Interviewer: The target is IS66 family transposase OrfD from Oleiphilus messinensis: MADKKAYQEWKTKAEQVRQISSDKKLARWQKAHLAGKALMGIDLNGLQSKHRRKFLNTISQINRILANYQLDSFDDYQKISEDELSEIIRLLKALTPP

The starting binder is this nanobody: QVQLVESGGGSVQAGGSLRLSCAASGNSLSYYNTGWFRQAPGKEREGVAALFPGGSVTYYADSVKGRFTVSLDNAKNTVYLQMNSLKPEDTALYYCAARRPSLYTRRLLTGEYTYWGQGTQVTVSA

Modelled complex:
């Protein structure tokens, strides 16, 4: 293990993503925004290179979707299509630590 | 930790060009969102240009669009800002900044960036 702290951060944020994704009180656009924010701040320097690549590839896929929209604020996630919101949420949920 | 050092600033006549460099050490910039900010005397620091991890452009300020180009050279671990058709209003202290990867927003906010260089002065004479 390269750095226990980085993997602990990842575990914590992955749990937050699961809780947000299953919260019946949240609209899908809210799930995508809040789950995305929950993954911020993970120290990629502490991960093995294969896990860094997985993390960055997943974020890159999500950001390609998001870049098609004018997303200046939290409310702007409402502009994203439901199909693309579902894909963003799926990608966030799949970003799990080993 | 990443450390950032800007260079390439100087004085130039209006219409001229400069190329700023931001050399990074301690970690690869390809793991970070990176960007250029500037601050004129008495004004708030503002975003100029920014990149996704891996070097694709996310942002240019409207005031520089078409004149400035931001790019990443992974081999040299250096971000560049090519500034063409310079105007006196481009006069400012230019900073390179980086933050850990995050989901895209169009906003380029100073408070979201953790790592900063010392700045390099650009002065454009009329």
């Amino acid at each position: 293990m390269a750095d226990k702290k980085a993997y602990q951060e990842w575990k914590t944020k992955a749990e937050q993503v699961r809780q947000i994704s299953s919260d019946k009180k949240l609209a899908r656009w809210q799930k995508a925004h809040l789950a995305g924010k929950a993954l911020m701040g993970i120290d990629l320097n502490g991960l093995q290179s294969k896990h860094r690549r997985k993390f960055l590839n997943t974020i890159s896929q999500i950001n390609r979707i998001l870049a098609n929209y004018q997303l200046d604020s939290f409310d702007d996630y409402q502009k994203i299509s439901e199909d693309e919101l579902s894909e963003i949420i799926r990608l966030l949920k799949a970003l799990t630590p080993p | 930790q990443v450390q950032l050092v800007e260079s390439g600033g100087g004085s130039v006549q209006a219409g001229g060009s400069l190329r700023l460099s931001c050399a990074a050490s301690g970690n690869s910039l390809s793991y970070y969102n990176t960007g250029w900010f500037r601050q004129a005397p008495g004004k708030e620091r503002e975003g100029v240009a920014a990149l996704f991890p891996g070097g694709s452009v996310t942002y240019y300020a409207d005031s520089v669009k078409g004149r400035f180009t931001v790019s990443l050279d992974n081999a040299k671990n250096t971000v560049y800002l090519q500034m063409n058709s310079l105007k006196p209003e481009d006069t400012a202290l230019y900073y390179c900044a980086a933050r850990r990867p995050s989901l895209y927003t169009r906003r380029l906010l100073t408070g979201e960036y953790t790592y900063w260089g010392q700045g390099t002065q650009v002065t454009v004479s009329a």

How does it sit?

Designer: It has no dependable predicted placement. All structures and outcomes here are computed, with no affinity measurements behind them. Numbering is sequential along each chain, not by an antibody scheme, and the best design so far is the template for each variant.

Interviewer: What about S28N in the binder's CDR1 loop with R100N in CDR3?

Designer: Neither old residue has contacts to trust. The pair gives a predicted gain and becomes the template. N100 rests against target G41 and hydrogen-bonds to its backbone, while N28 has no steady partner. A short amide may suit that backbone, but neither change is isolated.

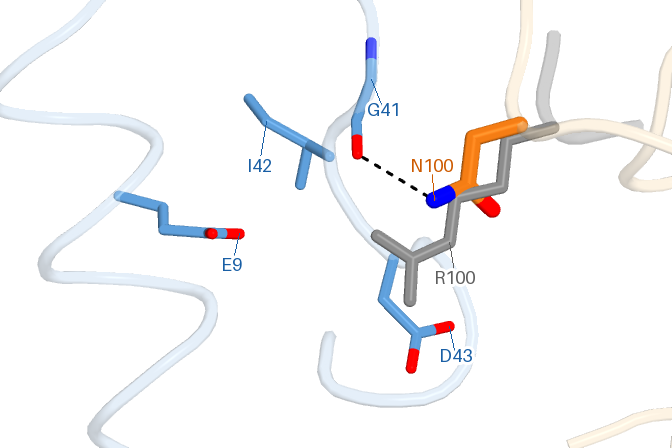
R100N near target G41, I42 and D43, with the old side chain gray, the new orange and target residues blue. In every panel, a dashed line is a polar contact in that particular model; the description keeps to bonds found in a majority of the models.

Interviewer: And Y31T, in CDR1?

Designer: Y31 lies against target R52 and L56, hydrogen-bonding to R52. The change is a predicted loss. Threonine meets target L44, N45 and R52 and bonds to N45, but gives up L56. Binder T105 also loses its hydrogen bond to the target's L71 backbone, suggesting a shift that reaches CDR3.

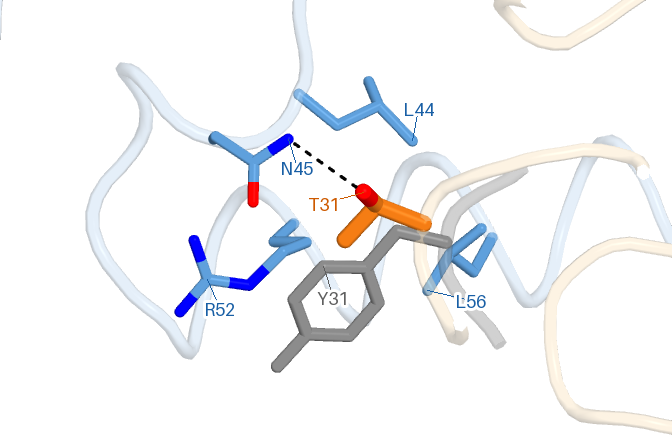
Y31T with target L44, N45, R52 and L56.

Interviewer: What does N100S do?

Designer: It replaces the asparagine bonded to target G41, and a predicted loss follows. Serine holds no steady contact, perhaps being too short. Binder L103 leaves target M40, and the T105 bond goes.

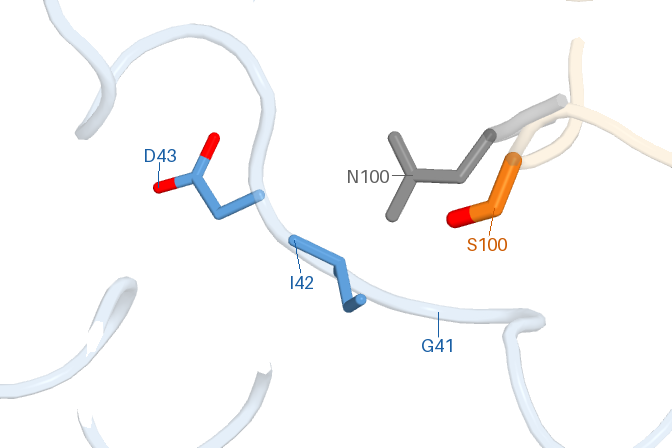
N100S beside target G41, I42 and D43.

Interviewer: Further along CDR3, L103I?

Designer: L103 nestles among target G36, M40, I62 and L66, a nonpolar patch. Its isomer brings a predicted loss. Isoleucine keeps G36 and I62 but trades M40 and L66 for target Y77. Binder S102 picks up M40, while T105 loses its bond. Side-chain shape probably matters as well as hydrophobicity.

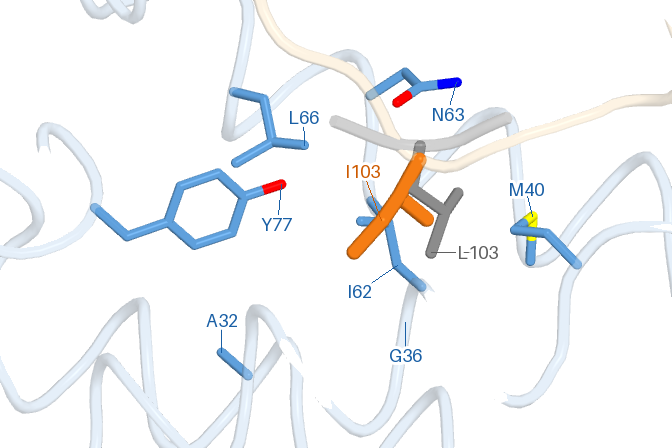
L103I among target G36, M40, I62, L66 and Y77.

Interviewer: Next door, Y104W?

Designer: Y104 only grazes target L66 and L71. The predicted loss is large, leaving no reliable placement. Those light contacts don't explain it, though the bigger ring may lack room.

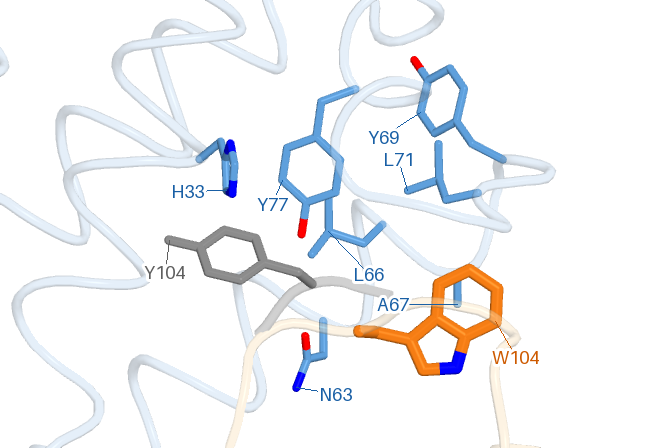
Y104W near target N63, L66, A67 and L71.

Interviewer: How about L103F?

Designer: Leucine again starts against target G36, M40, I62 and L66, and phenylalanine gives a predicted loss. The ring reaches target I59 and L92 at the expense of M40 and L66. Binder Y31 gains target N45, and the T105 bond disappears. Both replacements abandon the same two residues, so leucine may span this patch better.

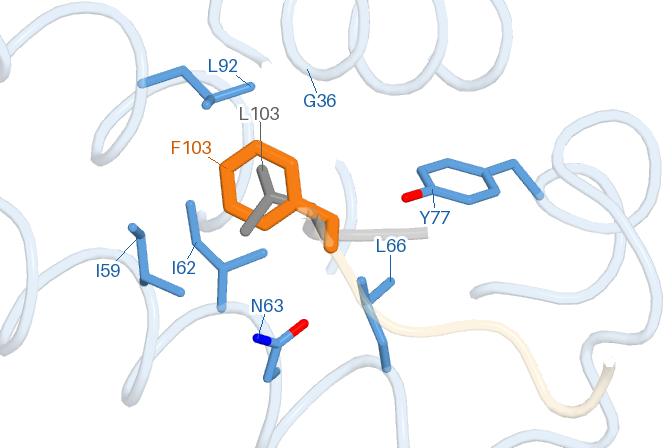
L103F among target G36, I59, I62, L66 and L92.

Interviewer: And R106Y, also in CDR3?

Designer: R106 touches target Q70, pairs backbones with L71 and forms a salt bridge with D72. Tyrosine causes a large predicted loss, and the binding arrangement becomes uncertain. Removing the positive charge opposite D72 is a likely reason.

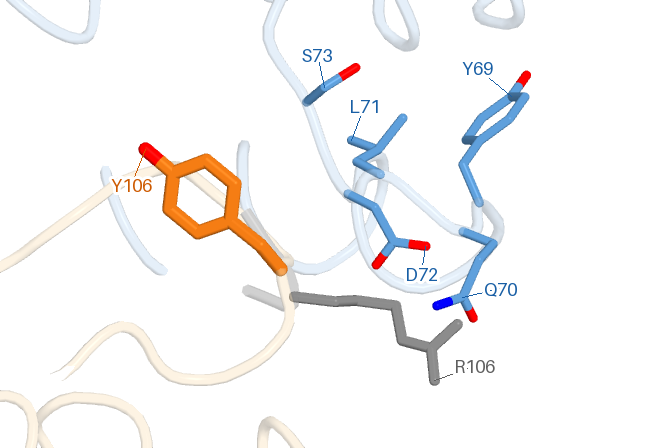
R106Y facing target Q70, L71 and D72.

Interviewer: What happens with N100Y?

Designer: Exchanging the amide at target G41 for a ring produces a large predicted loss. The nanobody has no convincing position, possibly because tyrosine is too bulky so near the target's backbone.

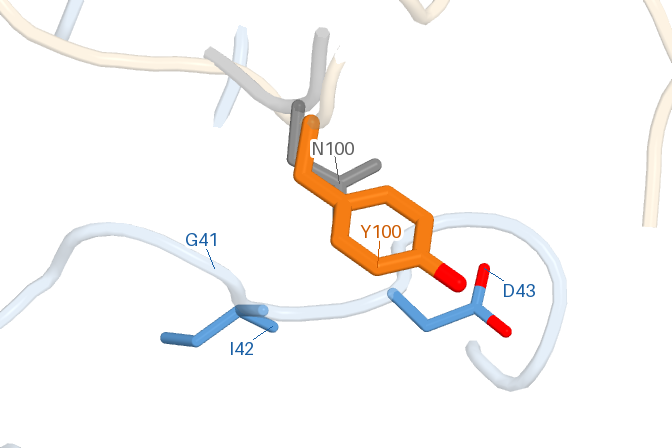
N100Y beside target G41, I42 and D43.

Interviewer: S102M, in the same loop?

Designer: S102 just brushes target M40 and N63. This is a predicted loss. Methionine does settle against M40, but binder T105 loses its bond to target L71, so the extra bulk may displace the loop.

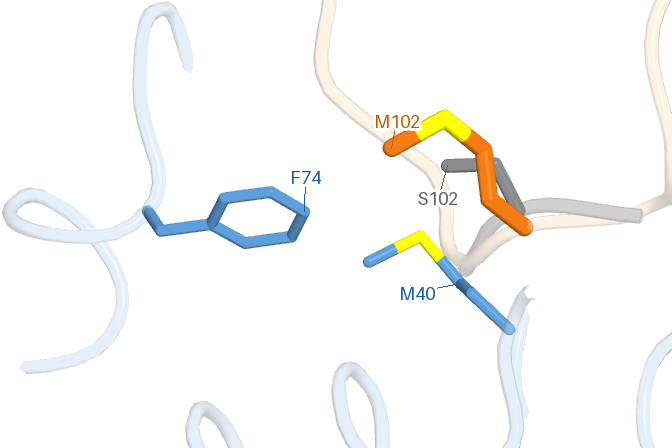
S102M with target M40 and F74.

Interviewer: Suppose Y31T comes with R99K in CDR3?

Designer: Y31 contacts target R52 and L56, while R99 has no regular partner. Together the changes yield a predicted gain, and both enter the template. T31 touches target L44 and R52 and hydrogen-bonds to N45. Since Y31T alone loses, R99K makes the difference in this pairing. K99 makes no steady contact, so its effect may come through loop shape.

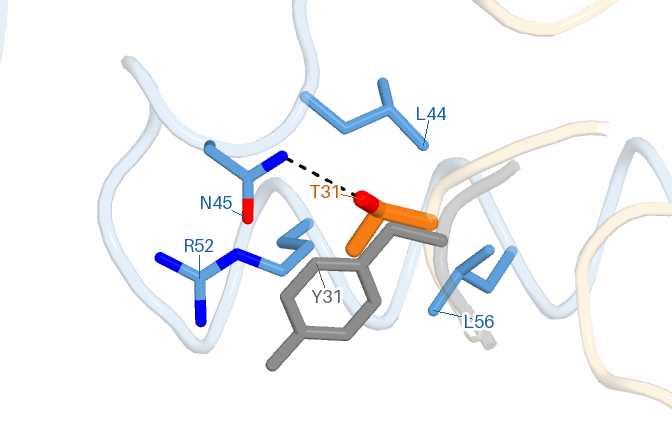
Y31T, from the paired variant, with target L44, N45, R52 and L56.

Interviewer: What of N100G with S102K?

Designer: N100 now touches target G41 and I42, still bonding to G41, and S102 skims target M40 and N63. A large predicted loss results, with no trustworthy placement. Glycine may loosen the loop, or lysine may sit badly by nonpolar M40.

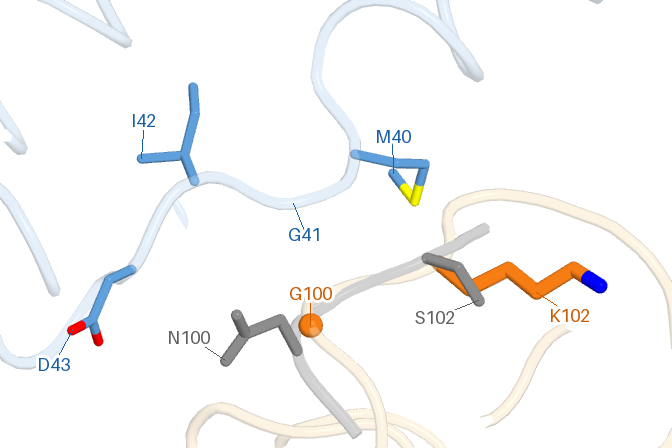
N100G and S102K near target M40, G41, I42 and D43.

Interviewer: And N100R with P101R?

Designer: Both old residues hydrogen-bond with target G41, and P101 also leans on target L44. The pair suffers a large predicted loss and finds no clear seat. Two long, charged side chains may crowd this stretch, and proline's rigidity is gone too.

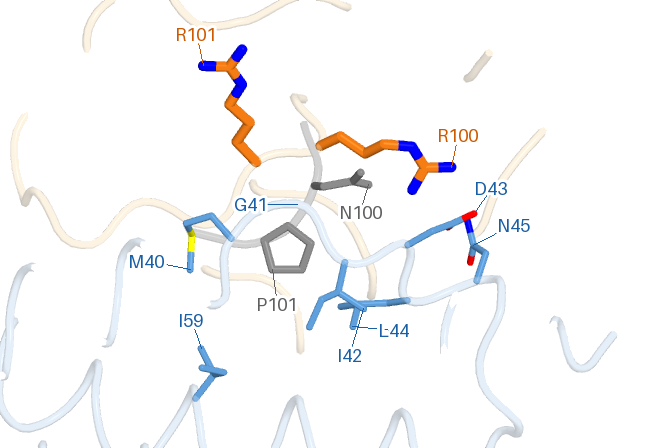
N100R and P101R near target M40, G41, D43 and L44.

Interviewer: P101T with Y104F?

Designer: P101 has those same contacts. In this template Y104 lies along target N63, L66 and A67, with a backbone hydrogen bond to N63. The predicted loss is again large, and the placement unresolved. Either proline's stiffness or tyrosine's hydroxyl could be what is missed.

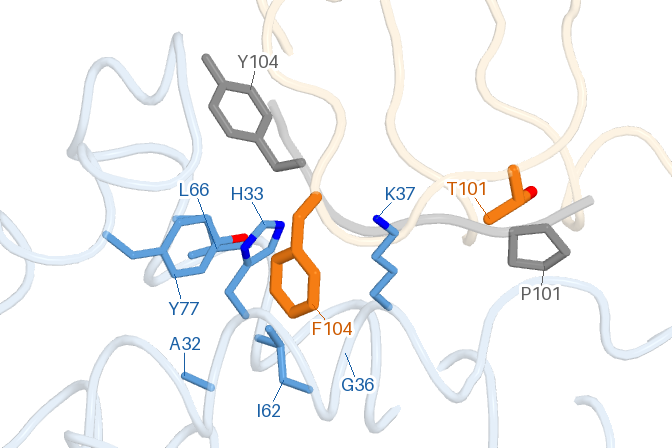
P101T and Y104F with target H33, G36, L66 and Y77.

Interviewer: How do R106V and R107K fare?

Designer: R106 contacts target Q70, L71 and D72, and R107 also touches D72. They come out as a large predicted loss. Valine keeps Q70 and L71 without the salt bridge or backbone bond, and lysine hardly reaches D72. Contacts also rearrange around CDR2, where binder P53 moves from target I59 and S60 to L56. Losing the charge pair probably contributes, as with R106Y.

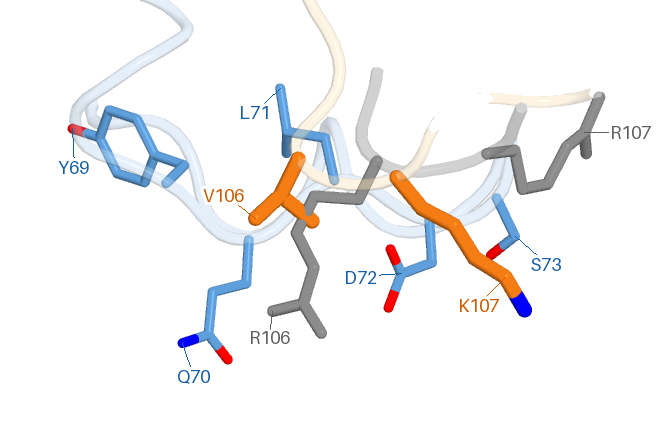
R106V and R107K facing target Q70, L71, D72 and S73.

Interviewer: What about T31H with F52L in CDR2?

Designer: T31 engages target L44, N45 and R52, while binder F52 scarcely meets target N63. There is a large predicted loss, with no credible arrangement. Histidine may not fit threonine's space, or the phenylalanine may support the binder's loops.

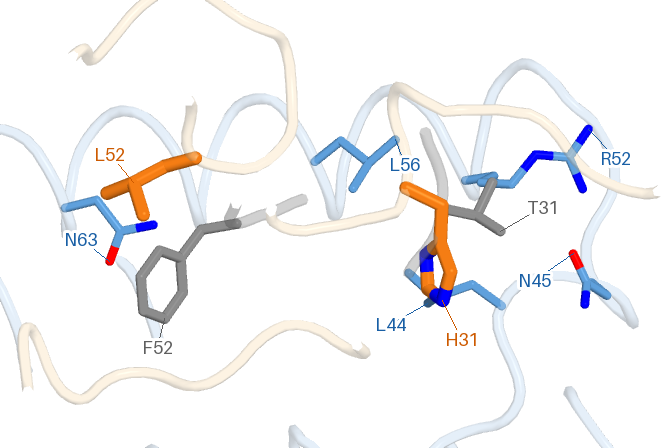
T31H and F52L with target L44, N45, R52 and N63.

Interviewer: And T34S, in CDR1?

Designer: T34 has no lasting target contact. Serine gives a predicted gain and joins the template, though it has none either. Binder N28 gains hydrogen bonds to target N45, and binder S56 to target R64. Meanwhile binder P53 leaves target I59, and N100 leaves target G41. Removing a methyl group may let the loops resettle.

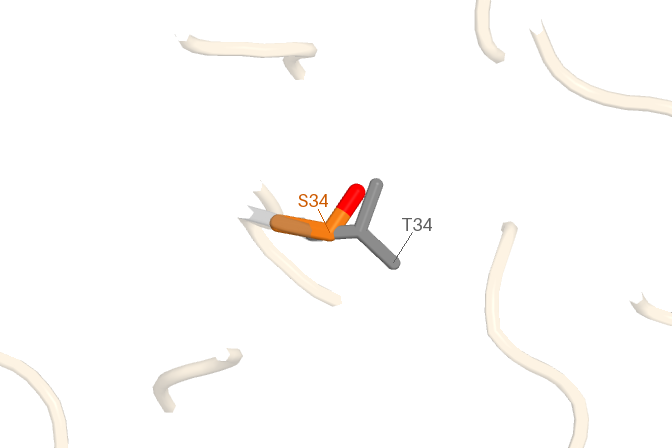
T34S, with no target residue close enough to draw.

Interviewer: What does G54L do in CDR2?

Designer: G54 lightly touches target L56 and S60. Leucine brings a large predicted loss. It rests on L56, and binder T31, Y32 and S56 gain contacts, but N28 loses its bonds to target N45 and T31 leaves target L44. The added bulk probably pushes the neighbouring loops out of position.

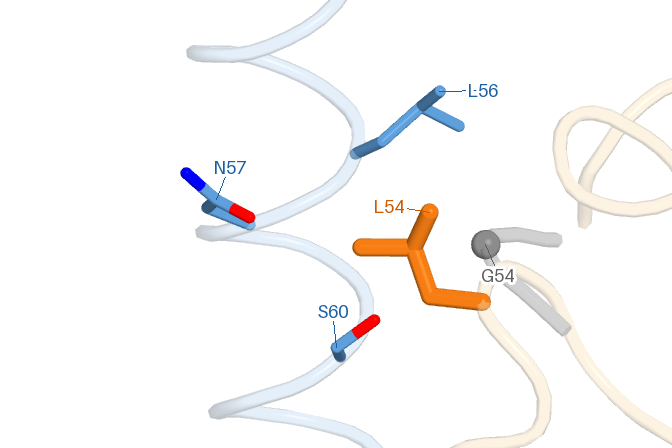
G54L beside target L56, N57 and S60.

Interviewer: Which design comes out best?

Designer: The template carrying S28N, Y31T, T34S, R99K and R100N, a large predicted gain over the start with a confidently modelled interface: QVQLVESGGGSVQAGGSLRLSCAASGNNLSTYNSGWFRQAPGKEREGVAALFPGGSVTYYADSVKGRFTVSLDNAKNTVYLQMNSLKPEDTALYYCAAKNPSLYTRRLLTGEYTYWGQGTQVTVSA

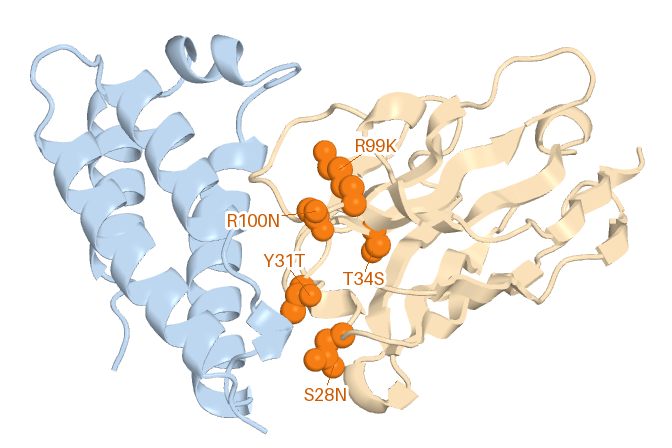
The final complex, target pale blue and binder pale orange, with side chains that differ from the start as orange spheres.

Interviewer: So what does this target want from a binder?

Designer: The predictions favor an interface led by CDR3: leucine at 103 against target G36, M40, I59, I62 and L66, tyrosine at 104 along target N63, L66 and A67, and arginine at 106 paired with target D72. Binder P101, T105 and R107 flank these. In CDR1 they favor small polar residues, N28 and T31, bonding to target N45, while CDR2's S56 and V57 meet target R64.

They also favor serine at binder 34, lysine at 99 alongside T31, and asparagine at 100, although none ends with a steady target contact. They disfavor extra bulk at 54, 100, 102 and 104, reshaping the leucine at 103, and removing the charge at 106. A new local contact often comes with a predicted loss when contacts elsewhere give way.